Engineer: The target is the Ig-like V-type domain of the horse T-cell surface antigen CD2.

Target sequence: KKNITILGALERDINLDIPAFQMSEHVEDIQWSKGKTKIAKFKNGSMTFQKDKTYEVLKNGTLKIKHLERIHEGTYKVDAYDSDGKNVLEETFHLSLLE

Starting minibinder: SEVKMRSIRKSRVGGLTRVVMEFEDEYGEKILIVMEAIPEEMLRQVRKHLRKIGVKDVEKYVRLLQ

Here is the predicted structure of the unmutated complex.
């Protein structure tokens, strides 16, 4: 098991990349959450849910967080599902911000 | 217990340097530290974080970020 820590700076952007994962495989659905809260959903090549404009899901499934603030610190999780609804990818990211 | 570096990768993303460091603890668990566009004045905090996770000889790795 691996632990992924992302170190970012206030007022900058950051990308949470899905390691070695291709959207062109059998992935139909990608969900990003922070703690227990869903923050973005991406289905069939388009974003179907976005908690607010600071969260953008890129074409490859990467979560971009724009204009980092202290409230963005925390634990993020990505879940990807195939067309059968099977969870084919799960990754956890710990975002810490430097002052 | 000592945490050992297994790899360090540098790349450029949108003209900014991105660094990914992979460490392994004594139990074989992998720890990835990903940094992007960290200002030099924040290197003190990077040192603090690396020491917290158990990295020895932190200055060796911080110099690679400069």
């Amino acid at each position: 098991k691996k632990n992924i820590t992302i170190l970012g700076a206030l007022e900058r952007d950051i990308n949470l990349d899905i390691p070695a994962f291709q959207m062109s495989e059998h992935v139909e659905d990608i969900q990003w959450s922070k703690g227990k809260t869903k923050i973005a959903k991406f289905k069939n090549g388009s974003m179907t849910f976005q908690k607010d404009k600071t969260y953008e899901v890129l074409k490859n499934g990467t979560l971009k967080i724009k204009h980092l603030e202290r409230i963005h610190e925390g634990t993020y999780k990505v879940d990807a599902y195939d067309s059968d609804g099977k969870n084919v990818l799960e990754e956890t990211f710990h975002l810490s911000l430097l002052e | 217990s000592e945490v050992k570096m297994r790899s360090i990768r540098k790349s450029r993303v949108g003209g900014l340097t991105r660094v990914v460091m992979e460490f392994e603890d004594e139990y074989g668990e992998k720890i990835l530290i990903v940094m992007e566009a960290i200002p030099e004045e924040m290197l003190r905090q990077v040192r603090k974080h690396l020491r917290k996770i158990g990295v020895k000889d932190v200055e060796k790795y911080v110099r690679l970020l400069q």

Analyst: All structures and effects on binding here are computed predictions, not measurements.

Engineer: Does p.Ile31Pro in the binder improve complementarity with the target?

Analyst: No, predicted binding worsens, so the starting design remains the incumbent. Neither version has a reliable placement on CD2, leaving no contacts to compare. Position 31 lies in the binder's third strand, which proline may disrupt because it lacks a backbone NH.

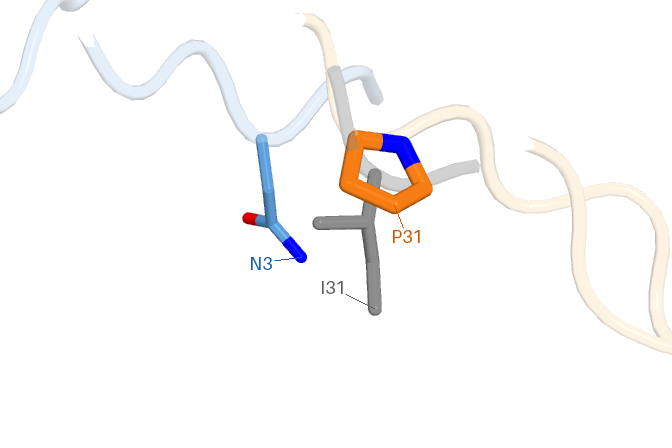
The p.Ile31Pro site with target Asn3, showing the old side chain in gray, the new one in orange and the target in blue. Dashes in these pictures mark polar contacts in a single prediction; the text follows the consensus of the predictions, so the two can differ.

Engineer: Is p.Ile38Glu something I'd regret ordering?

Analyst: No, predicted binding improves greatly, and this mutant becomes the incumbent. The binder now takes a definite position, with its loop residue Glu38 forming a salt bridge to target Arg12. That charge pairing, which isoleucine cannot offer, probably anchors the complex.

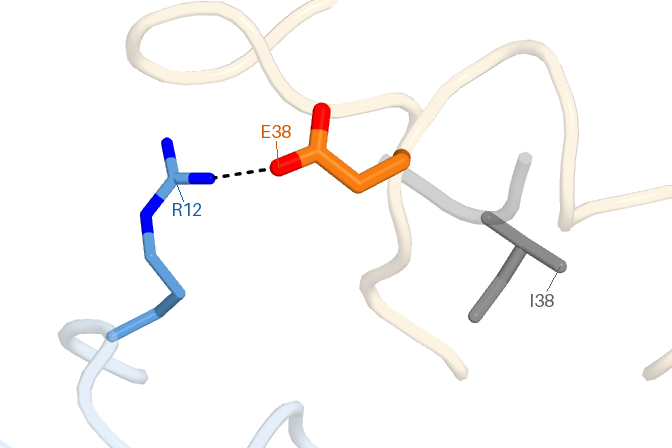
The p.Ile38Glu site with target Arg12, the old binder laid onto the new pose.

Engineer: Suppose p.Glu38Asp/p.Gln45Ile were present. Would this be a poorer binder?

Analyst: Yes, it is predicted to be poorer. The shorter Asp38 still pairs with target Arg12. In the binder's first helix, Ile45 rests against target Leu98 as glutamine does, but loses the hydrogen bond to the backbone of target Glu99. Either mutation could be responsible.

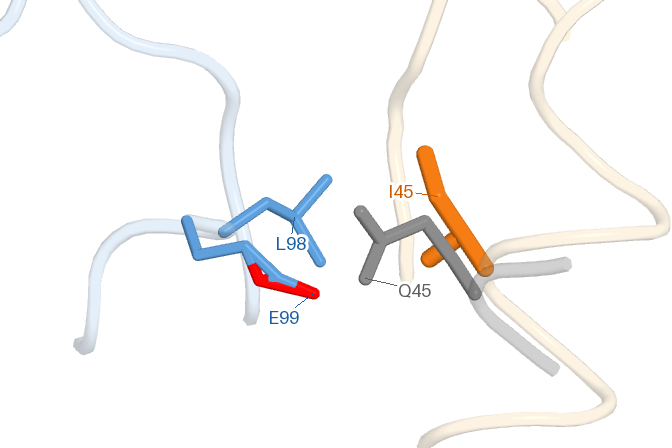
The p.Gln45Ile site with target Leu98 and Glu99.

Engineer: Rate p.Val34Ser/p.Glu36Leu: helps, hurts, or neutral?

Analyst: It hurts badly in the prediction. In the incumbent's third strand, Val34 makes backbone hydrogen bonds with target Thr5 and Leu7 and packs against target Ile6. Binder Glu36 also pairs with that Leu7 backbone and lies against target Ile14. The mutant has no dependable pose. Serine may weaken both strand and packing, though its effect isn't separated from the leucine's.

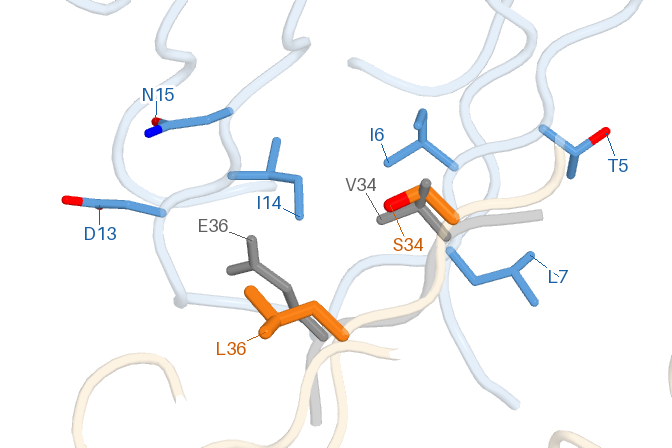
The p.Val34Ser/p.Glu36Leu sites with target Thr5, Ile6, Leu7 and Ile14.

Engineer: Does p.Glu29Asp/p.Met35Tyr make the interface fit better?

Analyst: No, modelled binding is far worse, and the docking becomes uncertain. The incumbent's Glu29 touches target Lys1 and hydrogen-bonds to its backbone, while binder Met35 sits against target Leu7. Aspartate might be too short, or tyrosine too bulky to replace a flexible methionine.

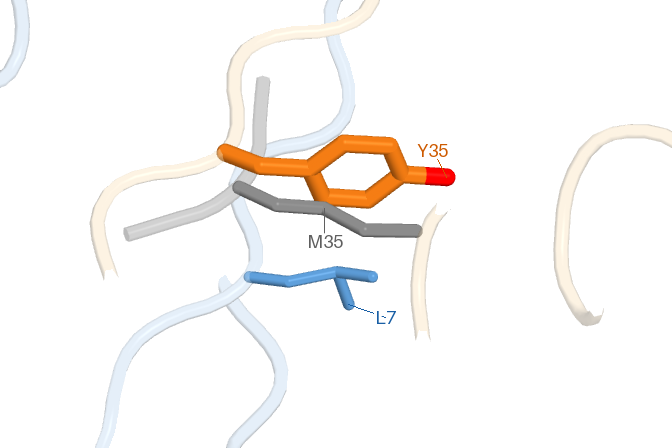
The p.Met35Tyr site with target Leu7.

Engineer: Would I regret ordering p.Met35Glu/p.Glu36Ala?

Analyst: Probably, as expected binding falls sharply. The pose shifts: binder Glu35 takes over position 36's contacts with target Leu7 and Ile14, and Ala36 only grazes target Leu98. Binder Lys30 and Ile31 gain contacts around target Lys2 and Asn3, but binder Leu32 leaves target Ile4, and both it and Val34 lose their backbone bonds to target Thr5. The strand appears to slip by one residue into a less favorable pairing.

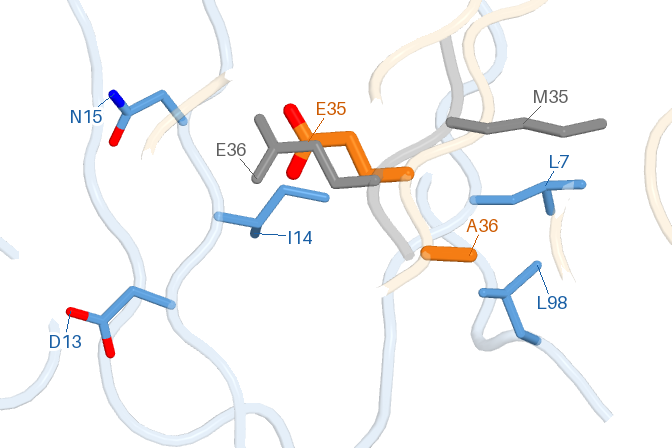
The p.Met35Glu/p.Glu36Ala sites with target Leu7, Ile14 and Leu98.

Engineer: With p.Lys30Glu/p.Met35Arg, would binding be poorer?

Analyst: Yes, far poorer by prediction, with no settled placement. The incumbent's Lys30 only brushes the target's first three residues, whereas its Met35 packs against target Leu7. Putting a charged arginine at that hydrophobic contact is the likelier cause, although the pair doesn't isolate it.

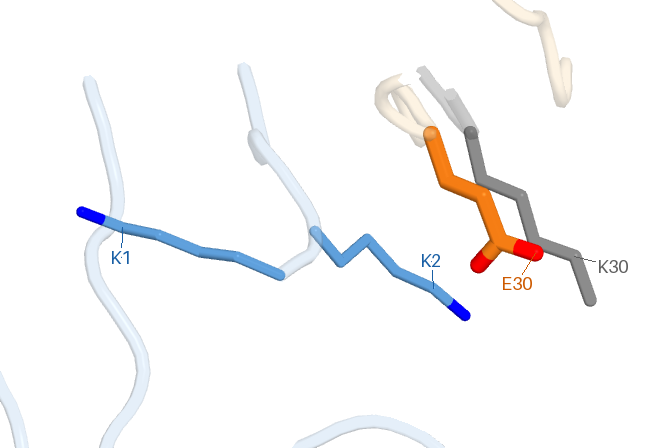
The p.Lys30Glu site with target Lys1 and Lys2.

Engineer: Does p.Glu36Arg/p.Gln45Ile help, hurt, or do neither?

Analyst: It hurts predicted binding severely, and no trustworthy pose remains. One mutation reverses a charge beside target Ile14, and the other removes the amide that reaches the backbone of target Glu99. The earlier mutant carrying Ile45 still docks, so suspicion falls more on the arginine.

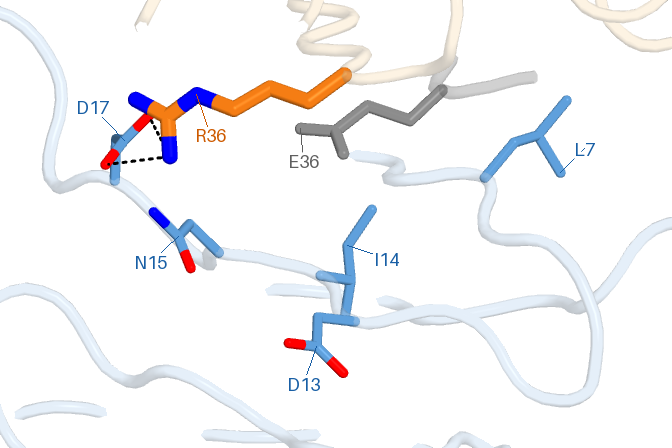
The p.Glu36Arg site with target Leu7, Asp13, Ile14, Asn15 and Asp17.

Engineer: Does p.Leu16Trp improve complementarity?

Analyst: No, computed binding is much worse. Leu16, in the binder's second strand, lies against target Arg12. Tryptophan keeps that contact and adds target Ala9, but binder Glu38 loses its salt bridge to Arg12, and binder Arg18 loses a hydrogen bond to the backbone of target Asn15. The large ring seems to buy extra packing at the expense of more useful polar contacts.

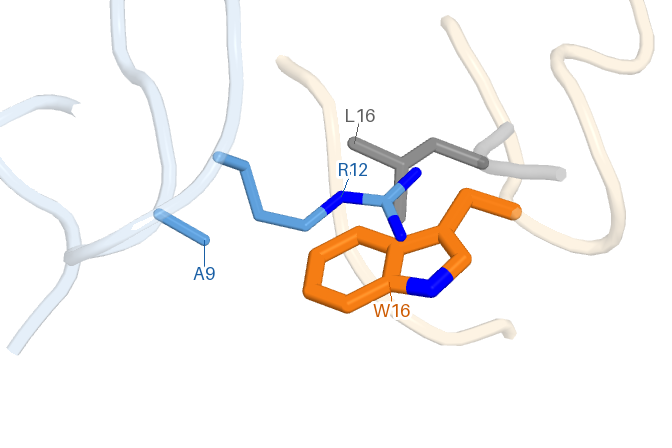
The p.Leu16Trp site with target Ala9 and Arg12.

Engineer: Is p.Lys30His an order I'd regret?

Analyst: Not really; predicted binding is about the same, and the incumbent stays. Histidine skims target Lys2 and Asn3, much as lysine skims that end of the target. Neither side chain appears to contribute much there.

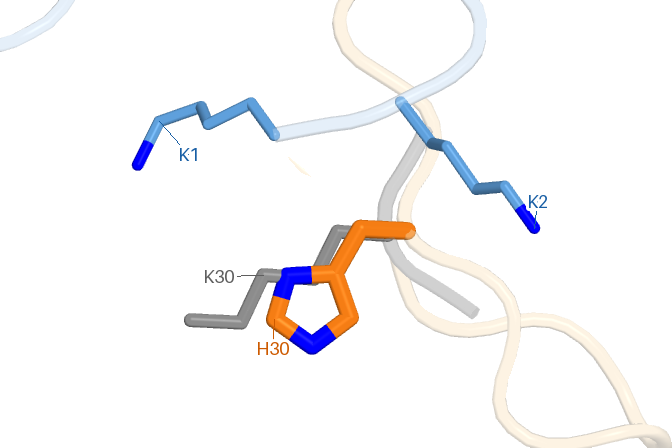
The p.Lys30His site with target Lys1 and Lys2.

Engineer: Suppose the binder carried p.Leu16Phe/p.Arg44Lys. Would it bind less well?

Analyst: Yes, much less well in the prediction. Like tryptophan, Phe16 contacts target Ala9 and Arg12 while the binder's Glu38 salt bridge disappears. In the helix, Lys44 fails to keep arginine's hydrogen bond to the backbone of target Glu99. Both mutations may matter, but losing the same bridge with two aromatics suggests that rings at position 16 disturb it.

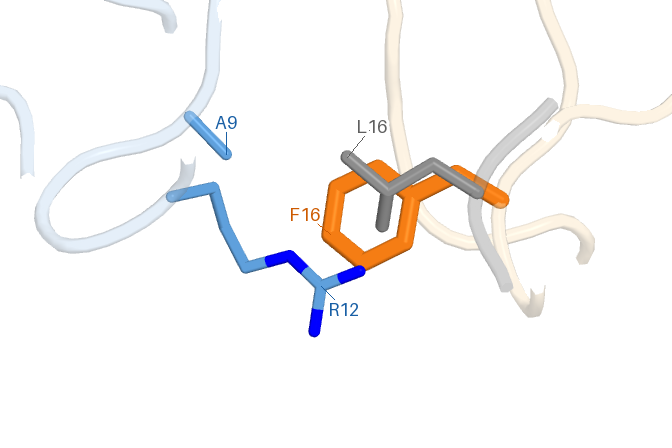
The p.Leu16Phe site with target Ala9 and Arg12.

Engineer: How would you rate p.Glu36Arg alone: helpful, harmful, or neutral?

Analyst: Very harmful to predicted binding. This mutation is enough to leave the binder without a clear position. Glutamate's bond to target Leu7 runs through the backbone, which arginine could also supply, so the side chain seems to matter. Arginine may fit poorly against target Ile14 or be repelled by target Arg12.

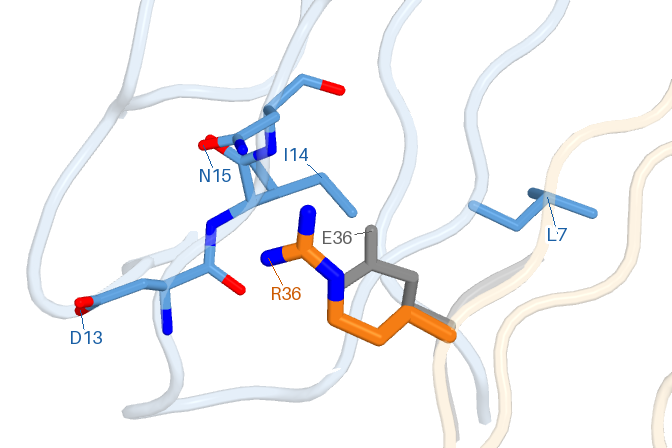
The p.Glu36Arg site with target Leu7, Asp13, Ile14 and Asn15, the mutant laid onto the earlier design's pose.

Engineer: Does p.Val34Leu give a better fit to the target?

Analyst: No, modelled binding worsens. Leucine keeps the backbone bonds to target Thr5 and Leu7 and the packing against target Ile6, so the contacts don't explain the drop. Valine's beta-branched shape generally suits strands better, which may count here.

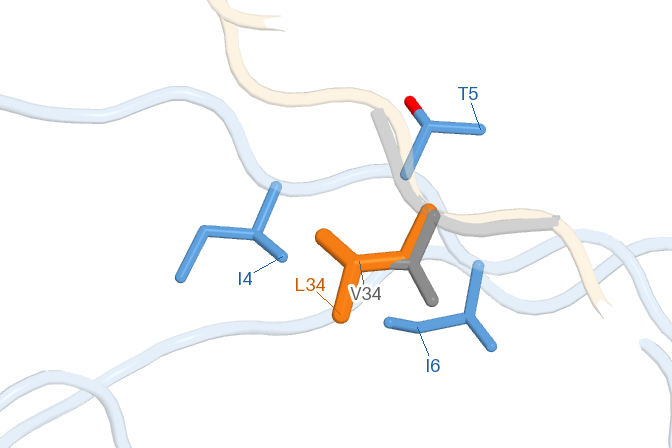
The p.Val34Leu site with target Ile4, Thr5 and Ile6.

Engineer: Would I be sorry to have ordered p.Glu29Asp/p.Val34Phe?

Analyst: Probably; predicted binding drops steeply, and the pose is no longer reliable. Shortening binder Glu29 may cost its hold on target Lys1, while phenylalanine may crowd target Ile6 where the backbones meet. Neither is isolated, though all three mutants replacing Val34 fare worse.

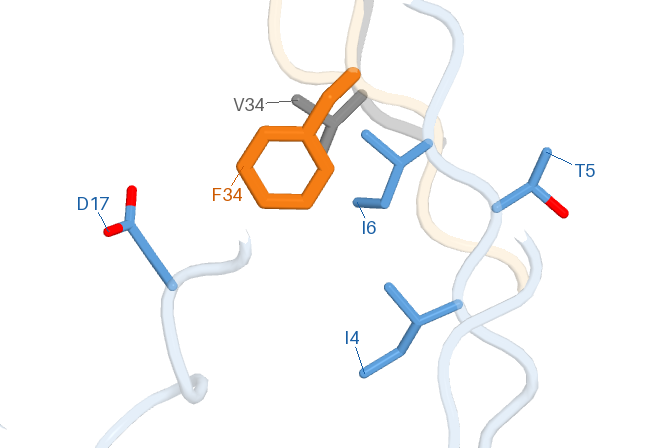
The p.Val34Phe site with target Ile4, Thr5, Ile6 and Asp17.

Engineer: If p.Glu29Met/p.Gln45Leu were present, would the binder be weaker?

Analyst: Yes, it is expected to be weaker. Met29 hardly reaches target Lys1, and Leu45 retains only the packing against target Leu98. These nonpolar side chains give up the hydrogen bonds to the backbones of target Lys1 and Glu99. A new salt bridge from binder Glu22 to target Lys2 apparently doesn't compensate.

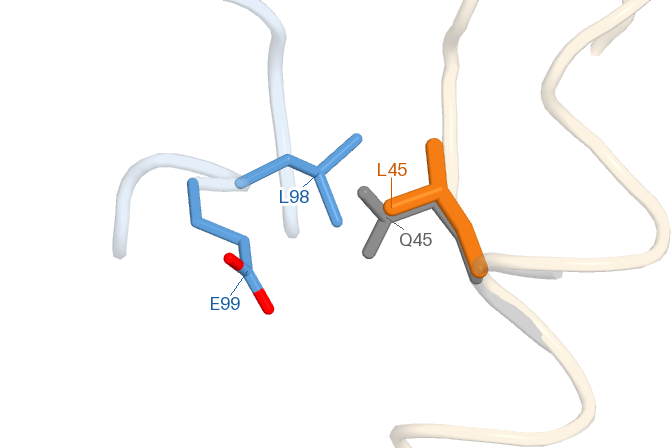
The p.Gln45Leu site with target Leu98 and Glu99.

Engineer: Rate p.Phe23Leu/p.Lys30Glu: helps, hurts, or neutral?

Analyst: It helps predicted binding, and both mutations join Glu38 in the new incumbent. The contacts offer little explanation. Position 23, in the second strand, has no lasting target contact either way, Glu30 only grazes target Lys1 and Asn3, and binder Arg18 loses its bond to target Asn15. Glutamate may suit the nearby target lysines, or leucine may adjust the binder's own packing, but neither can take sole credit.

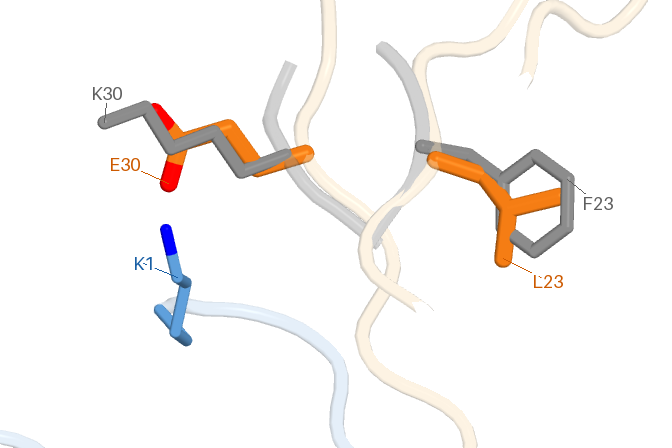
The p.Phe23Leu/p.Lys30Glu sites with target Lys1.

Engineer: Does p.Ala37Leu improve complementarity at the interface?

Analyst: No, computed binding worsens. Ala37, in the third strand, scarcely meets target Leu98, whereas leucine presses against target Leu7, Gly8, Ala9 and Leu98. Binder Arg18, Glu29 and Glu41 also gain contacts, but binder His49 comes off target Leu7. Leucine may be wedging the helix aside, so more contact need not mean a better fit.

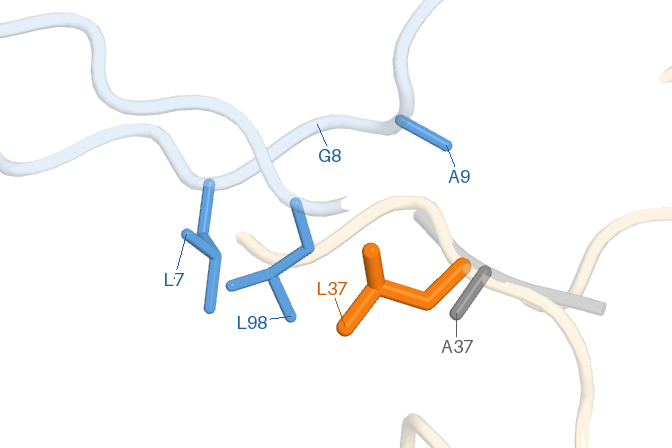
The p.Ala37Leu site with target Leu7, Gly8, Ala9 and Leu98.

Engineer: Is p.Leu16Glu/p.Leu32Glu something I'd regret, binding-wise?

Analyst: Probably, since predicted binding is far worse. Glu16 adds a salt bridge to target Arg12, and Glu32 adds one to target Lys2 while keeping the packing on target Ile4 and backbone bonds to target Asn3 and Thr5. Binder Arg18 also regains its bond to target Asn15. These gains don't explain the result. Perhaps stripping water from two carboxylates at sites that suit leucine costs more than the bridges return.

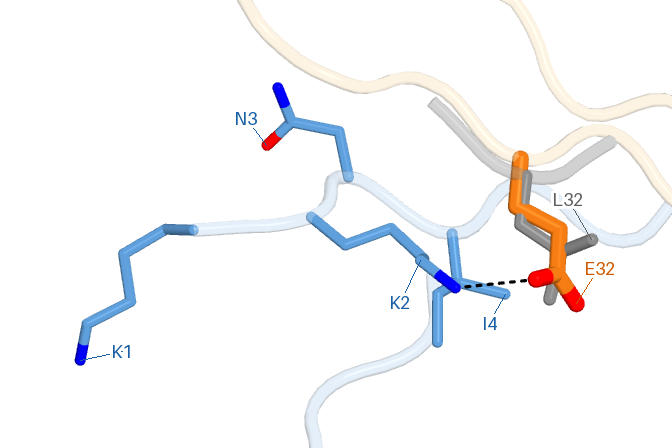
The p.Leu32Glu site with target Lys1, Lys2, Asn3 and Ile4.

Engineer: Which design comes out best overall?

Analyst: The one carrying p.Phe23Leu/p.Lys30Glu/p.Ile38Glu. It has a confidently modelled interface and is predicted to bind far better than the start.

Final sequence: SEVKMRSIRKSRVGGLTRVVMELEDEYGEEILIVMEAEPEEMLRQVRKHLRKIGVKDVEKYVRLLQ

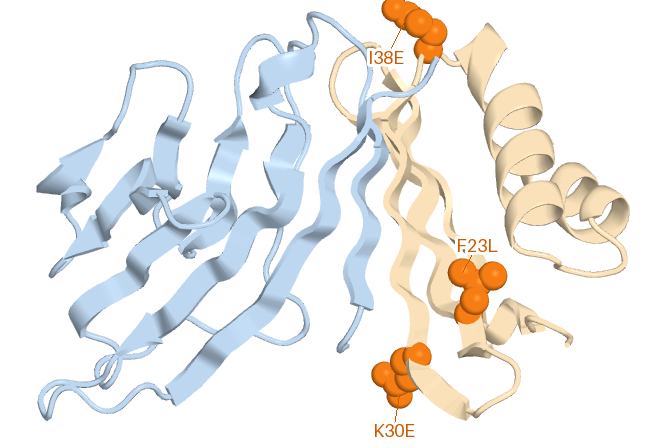
The final complex, with the target in pale blue, the binder in pale orange and the side chains that differ from the start as orange spheres.

Engineer: So what does this target want from a binder?

Analyst: The predictions favor a strand whose backbone pairs with target Asn3, Thr5 and Leu7, here through binder Leu32, Val34 and Glu36. Along it, they favor hydrophobic Leu32, Val34 and Met35 against target Ile4, Ile6 and Leu7 respectively, with Glu36 beside target Ile14 and a small residue at 37.

The clearest single gain is glutamate at binder position 38, pairing with target Arg12 while binder Leu16 packs alongside. Binder Arg18 adds a salt bridge to target Asp17, and the helix rests Gln45 on target Leu98 and His49 on target Leu7. Binder Leu23 and Glu30 are favored as a pair, for uncertain reasons.

The predictions argue against aromatics at 16, proline at 31, leucine at 34 or 37, and arginine at 36. Replacing Met35, making Gln45 hydrophobic, or putting acids at 16 and 32 also looks unfavorable, although that evidence comes only from combined mutations.